The target was FliT, the flagella biosynthesis chaperone for FliD, from Shewanella: MVEVGVNEYINLLDDINSKALLVLDKINSVSAEDELSSSLVQELHELIEKRATLLQALVSDDDFTDREALEHQLILSQRLTVKSKKVLSHRLSLLHSNTAAKRQIKAYQAIESNR

The starting antibody Fv, numbered sequentially along each chain, was: VH: DVQLQESGPSLVKPSQTLSLTCSVTGDSIRNRELSWIRKFPGNRLEYMGYVNRKGSTEYNPSLKSRISITRDTSKNQYYLDLNSVTTEDTATYYCANTFLPYWGQGTLVTVSA VL: DIVLTQSPATLSVTPGNSVSLSCRASQSIADLLHWYQQKSHESPRLLIKFASTLESGIPSRFSGSGSGTDFTLSINSVETEDFGMYFCQQSLEEIYTFGGGTKLEIK

Every structure here came from a model, and every effect on binding was predicted from those structures rather than measured.

The first variant, heavy R32K + heavy F99Y + light S91E, was less likely to bind than the starting design, by the model. Heavy K32 kept the salt bridge to target D66 and added target E68, heavy Y99 gained a hydrogen bond to target H72, and light E91 paired with target R79. Packing against target E68, E71 and R79 was lost at other binder positions, which may have outweighed those gains. The starting design stayed as the parent, the best so far and the base for the next variant.

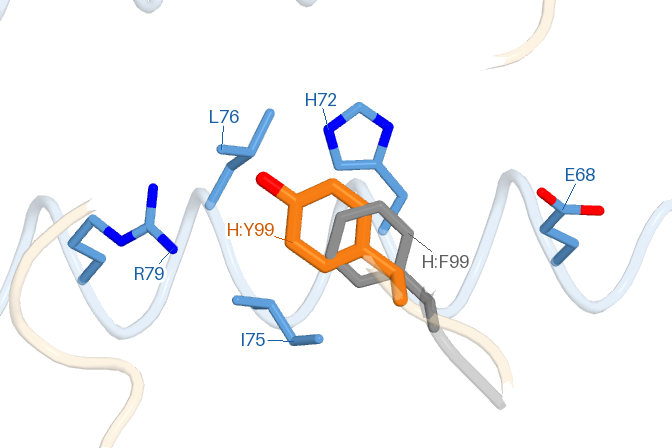
Heavy F99Y is shown near target H72 and I75, with the old side chain gray, the new one orange and the target residues blue. These views use one predicted model apiece and draw its polar contacts as dashes; the discussion ignores those that don't recur across predictions.

Heavy L100P left the modelled chance of binding about where it was. Leucine had only grazed target E71, whereas proline rested against it, and heavy R32 picked up a salt bridge to target E68. These additions apparently counted for little, and the proline was not kept.

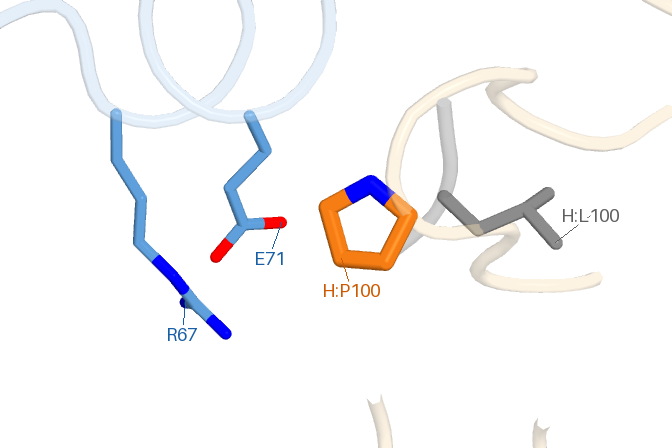
Heavy L100P is shown beside target R67 and E71.

With heavy N97I, the model again found binding about as likely as for the parent. Isoleucine, which has no polar side-chain group, gave up asparagine's hydrogen bond and packing with target E68. Heavy Y102 took over both roles, perhaps cancelling the loss. The parent stayed.

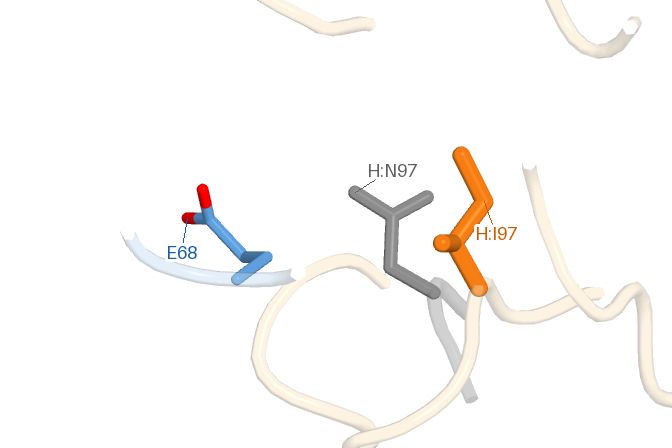
Heavy N97I is shown with target E68.

Heavy E33T + heavy T98E + light S91N made no real difference to predicted binding. Heavy position 33 remained peripheral, while heavy E98 gained a hydrogen bond and packing with target H72. Light N91 kept the backbone hydrogen bond to target R79 but no longer leaned on target I75. Gains and losses may have balanced, and nothing was carried forward.

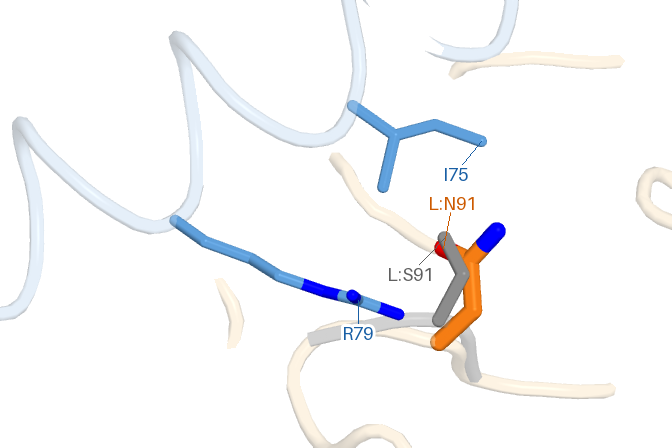
Light S91N is shown with target I75 and R79.

Heavy P101R + heavy Y102F + light L32R was far less likely to bind, by the model. The two heavy residues had only brushed target R67, but light L32 had sat against target I75 and Q78. The variant could not be placed reliably, so there were no new contacts to read. One possibility was that a long, charged side chain suited the nonpolar target I75 poorly.

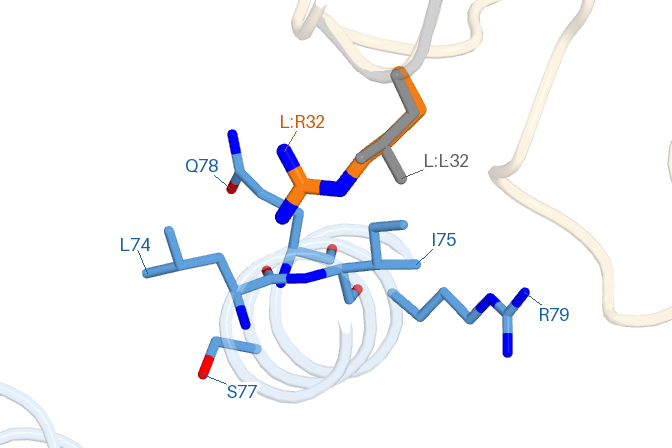
Light L32R, laid onto the parent's pose, is shown near target I75, Q78 and R79.

Next came heavy P101R + light L32K + light S91D, which the model judged much less likely to bind. Its position on the target was uncertain. Light L32 and light S91 had both touched target I75, so the variant may have crowded charges around a hydrophobic side chain, where shedding their water would be costly.

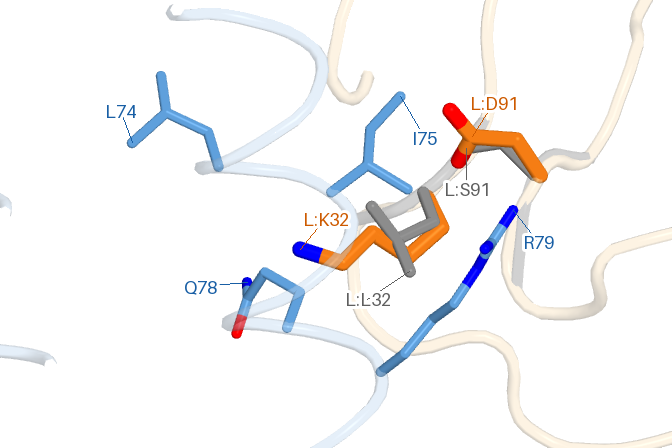
Light L32K + light S91D, overlaid on the parent's pose, is shown with target I75, Q78 and R79.

For heavy R32N + heavy F99Y + light L92T, the predicted likelihood of binding fell steeply. No dependable complex emerged. Asparagine could not reproduce the salt bridge from heavy R32 to target D66, and threonine offered less nonpolar surface than light L92 had laid against target R79 and V82. Either might have mattered, as might the tyrosine.

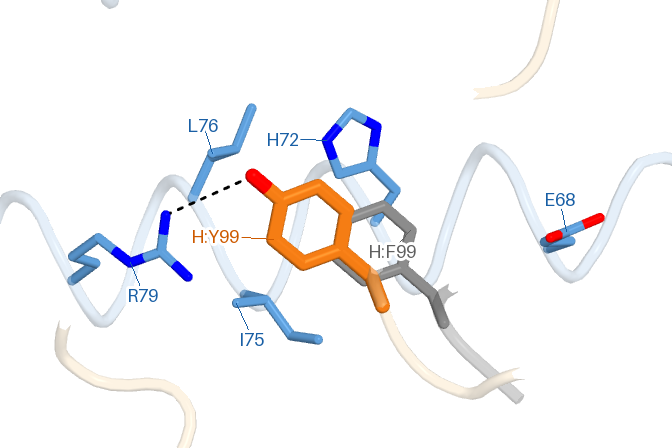
Heavy F99Y is shown among target E68, H72, I75 and R79.

Heavy E33R + light F50I + light L92I also made binding far less likely in the model, leaving the arrangement unresolved. In the parent, light F50 had covered target I75, and light L92 had met target R79 and V82. Both replacements stayed hydrophobic, so shape may have mattered, although the charge reversal at heavy position 33 could equally have been responsible.

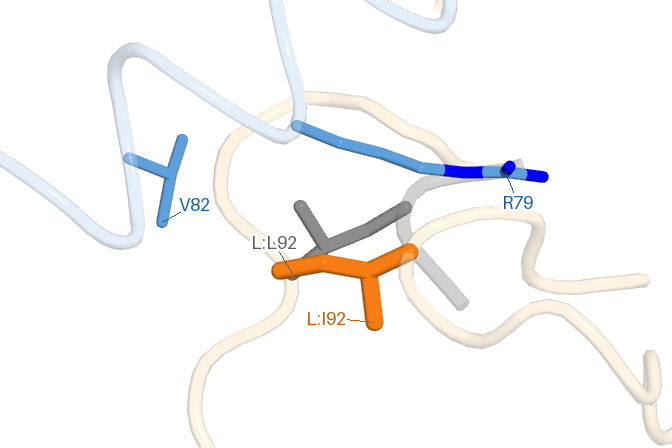
Light L92I is shown beside target R79 and V82.

The single replacement light L32Y was much less likely to bind, by the model. Exchanging the leucine that lay against target I75 and Q78 was enough to leave the antibody without a trustworthy placement. This suggested that the site accommodated a compact aliphatic side chain better than a large ring with a polar tip.

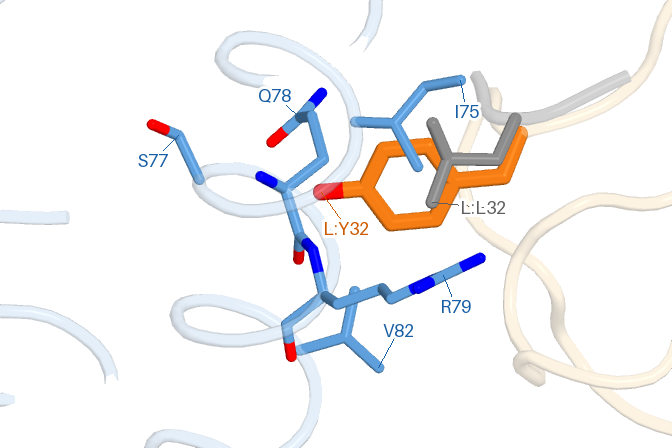
Light L32Y, superimposed on the parent's pose, is shown with target I75, Q78, R79 and V82.

The model rated heavy R53L + heavy F99L + light F50V far less likely to bind, and could not settle on a complex. Leucine could supply neither the hydrogen bond from heavy R53 to target N11 nor its salt bridge to target D14. Both aromatic rings touching target I75 also gave way to smaller groups. These possible costs could not be separated, and the parent was still the starting design.

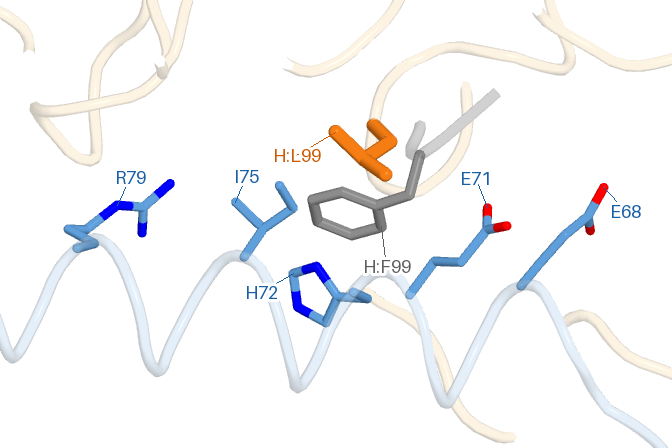
Heavy F99L is shown near target E71, H72 and I75.

Heavy N31F + heavy F99N + light D31T was more likely to bind, by the model. Heavy position 31 shifted its packing from target N7 to the nonpolar target V6. Heavy N99 traded the ring's contacts with target H72 and I75 for a hydrogen bond to the backbone of target E68. Light T31 preserved the hydrogen bond to target Q78 and added a backbone one. Any of these could have helped, and all three passed into the new parent.

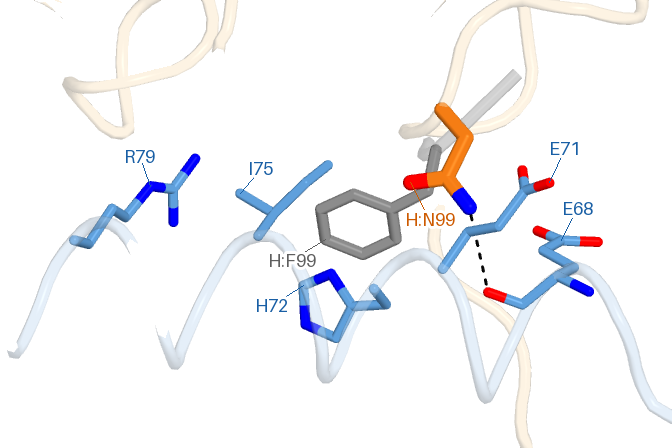
Heavy F99N is shown with target E68, H72 and I75.

On that parent, heavy R32L + heavy Y102V + light S91G sharply lowered the modelled chance of binding. No reliable structure was obtained. Heavy Y102 had held no lasting contact, so likelier causes were the loss of the charge facing target D66, or a flexible glycine where light S91 had met target I75 and R79.

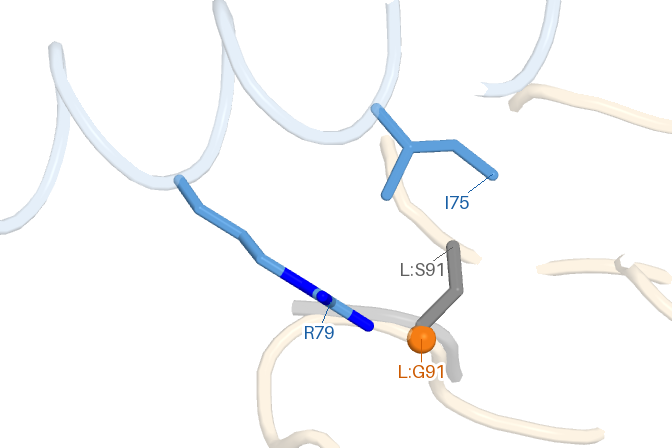
Light S91G is shown next to target I75 and R79.

Heavy D27I + heavy N99T + light L32W came out far less likely to bind in the prediction. Heavy position 27 still made no stable contact, and heavy T99 lost the bond to target E68. Light W32 reached beyond target I75 and Q78 to R79 and V82, but the antibody shifted. It gained a salt bridge to target D15 while losing contacts with target V6 and N11. The bulky ring may have displaced it, consistent with the other replacements of light L32.

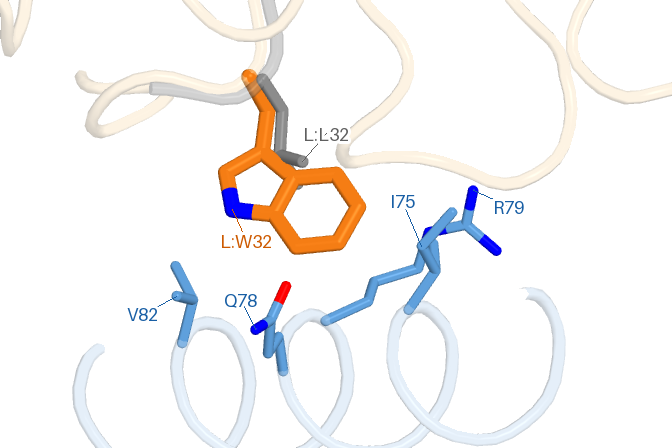
Light L32W is shown with target I75, Q78, R79 and V82, with the parent laid onto the new pose.

With light S91G + light L92I + light E93V, binding became much less likely by the model, and the docking was uncertain. Light E93 had scarcely reached target R79, but its two neighbours had held that residue through backbone hydrogen bonds. A glycine followed by two beta-branched residues might have reshaped the loop that presented those bonds.

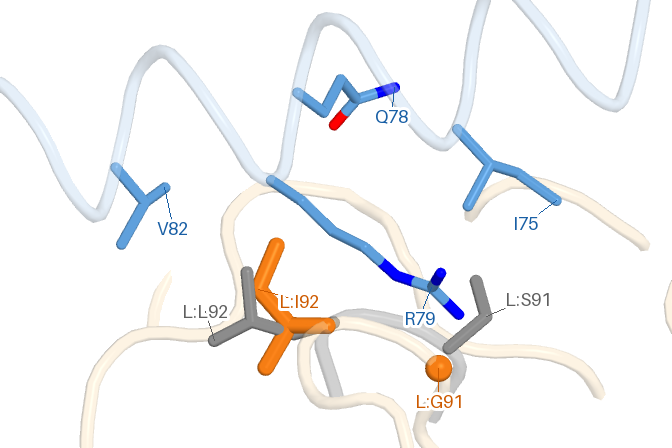
Light L92I + light S91G is shown near target I75, R79 and V82.

Heavy P101R on its own raised the predicted likelihood of binding and joined the parent. Proline had made no persistent contact, whereas arginine formed salt bridges with target E68 and E71, and heavy N99 gained another hydrogen bond to target E68. The acidic pair apparently outweighed repulsion from nearby target R67. This suggested that the two earlier variants containing heavy P101R had suffered from their other replacements, though their parent was different.

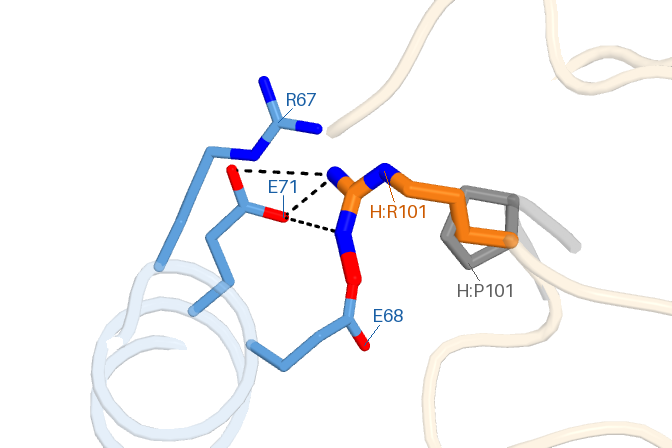
Heavy P101R is shown with target R67, E68 and E71.

Heavy R30K + heavy T98I + light A30G was more likely to bind than that parent, by the model, and was kept. Heavy K30, like the arginine, made no steady contact. Heavy I98 lay against target H72 as threonine had, and light G30 only skimmed target V82. The gains appeared elsewhere, as heavy N99 packed against target H72, light L32 against target R79, and light L92 against target K83. The loops may have settled more closely, but the replaced residues' own contacts did not explain the result.

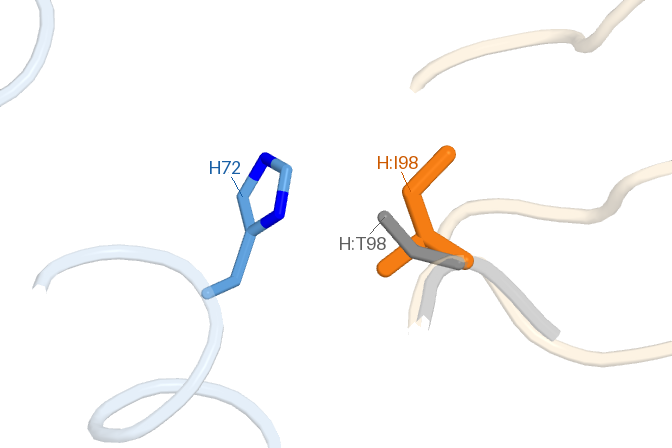
Heavy T98I is shown beside target H72.

That variant was the best overall, and by the model it was far more likely to bind than the start. It carried heavy R30K + N31F + T98I + F99N + P101R and light A30G + D31T: VH: DVQLQESGPSLVKPSQTLSLTCSVTGDSIKFRELSWIRKFPGNRLEYMGYVNRKGSTEYNPSLKSRISITRDTSKNQYYLDLNSVTTEDTATYYCANINLRYWGQGTLVTVSA VL: DIVLTQSPATLSVTPGNSVSLSCRASQSIGTLLHWYQQKSHESPRLLIKFASTLESGIPSRFSGSGSGTDFTLSINSVETEDFGMYFCQQSLEEIYTFGGGTKLEIK

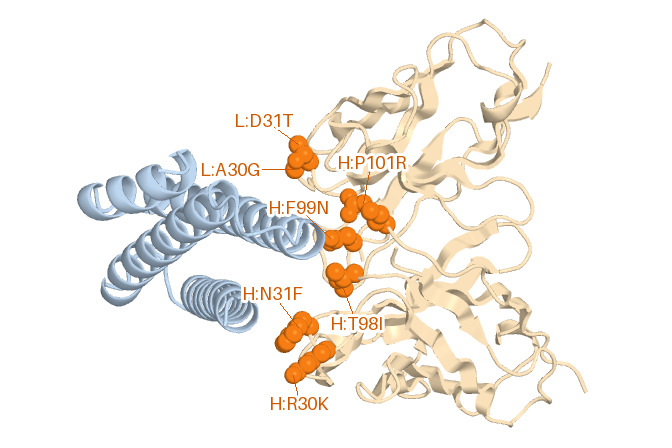
The whole final complex is shown with the target pale blue, the binder pale orange and the side chains that differ from the start as orange spheres.

Taken together, the predictions favored a heavy chain that met the target's acidic residues with positive charge: heavy R32 at target D66, heavy R53 at target D14, and heavy R101 at target E68 and E71. Only the last of these was shown to help in isolation. Around them, the amides of heavy N97 and N99 hydrogen-bonded to target E68, and heavy I98 packed against target H72.

From the light chain, the predictions favored hydrophobic side chains along the target helix from L74 to K83, namely leucine at light positions 32 and 92 and phenylalanine at light position 50. Backbone hydrogen bonds tied light S91 and L92 to target R79. Light T31 and Q27 hydrogen-bonded to target Q78 and K86, while light K49 and E93 paired with target E71 and K83.

What the predictions disfavored most clearly was tyrosine at light position 32, and combinations placing tryptophan or a positive charge there also fared badly. With less certainty, since those replacements came in groups, they argued against removing the charge of heavy R32 or R53, and against beta-branched substitutes for light F50 or L92.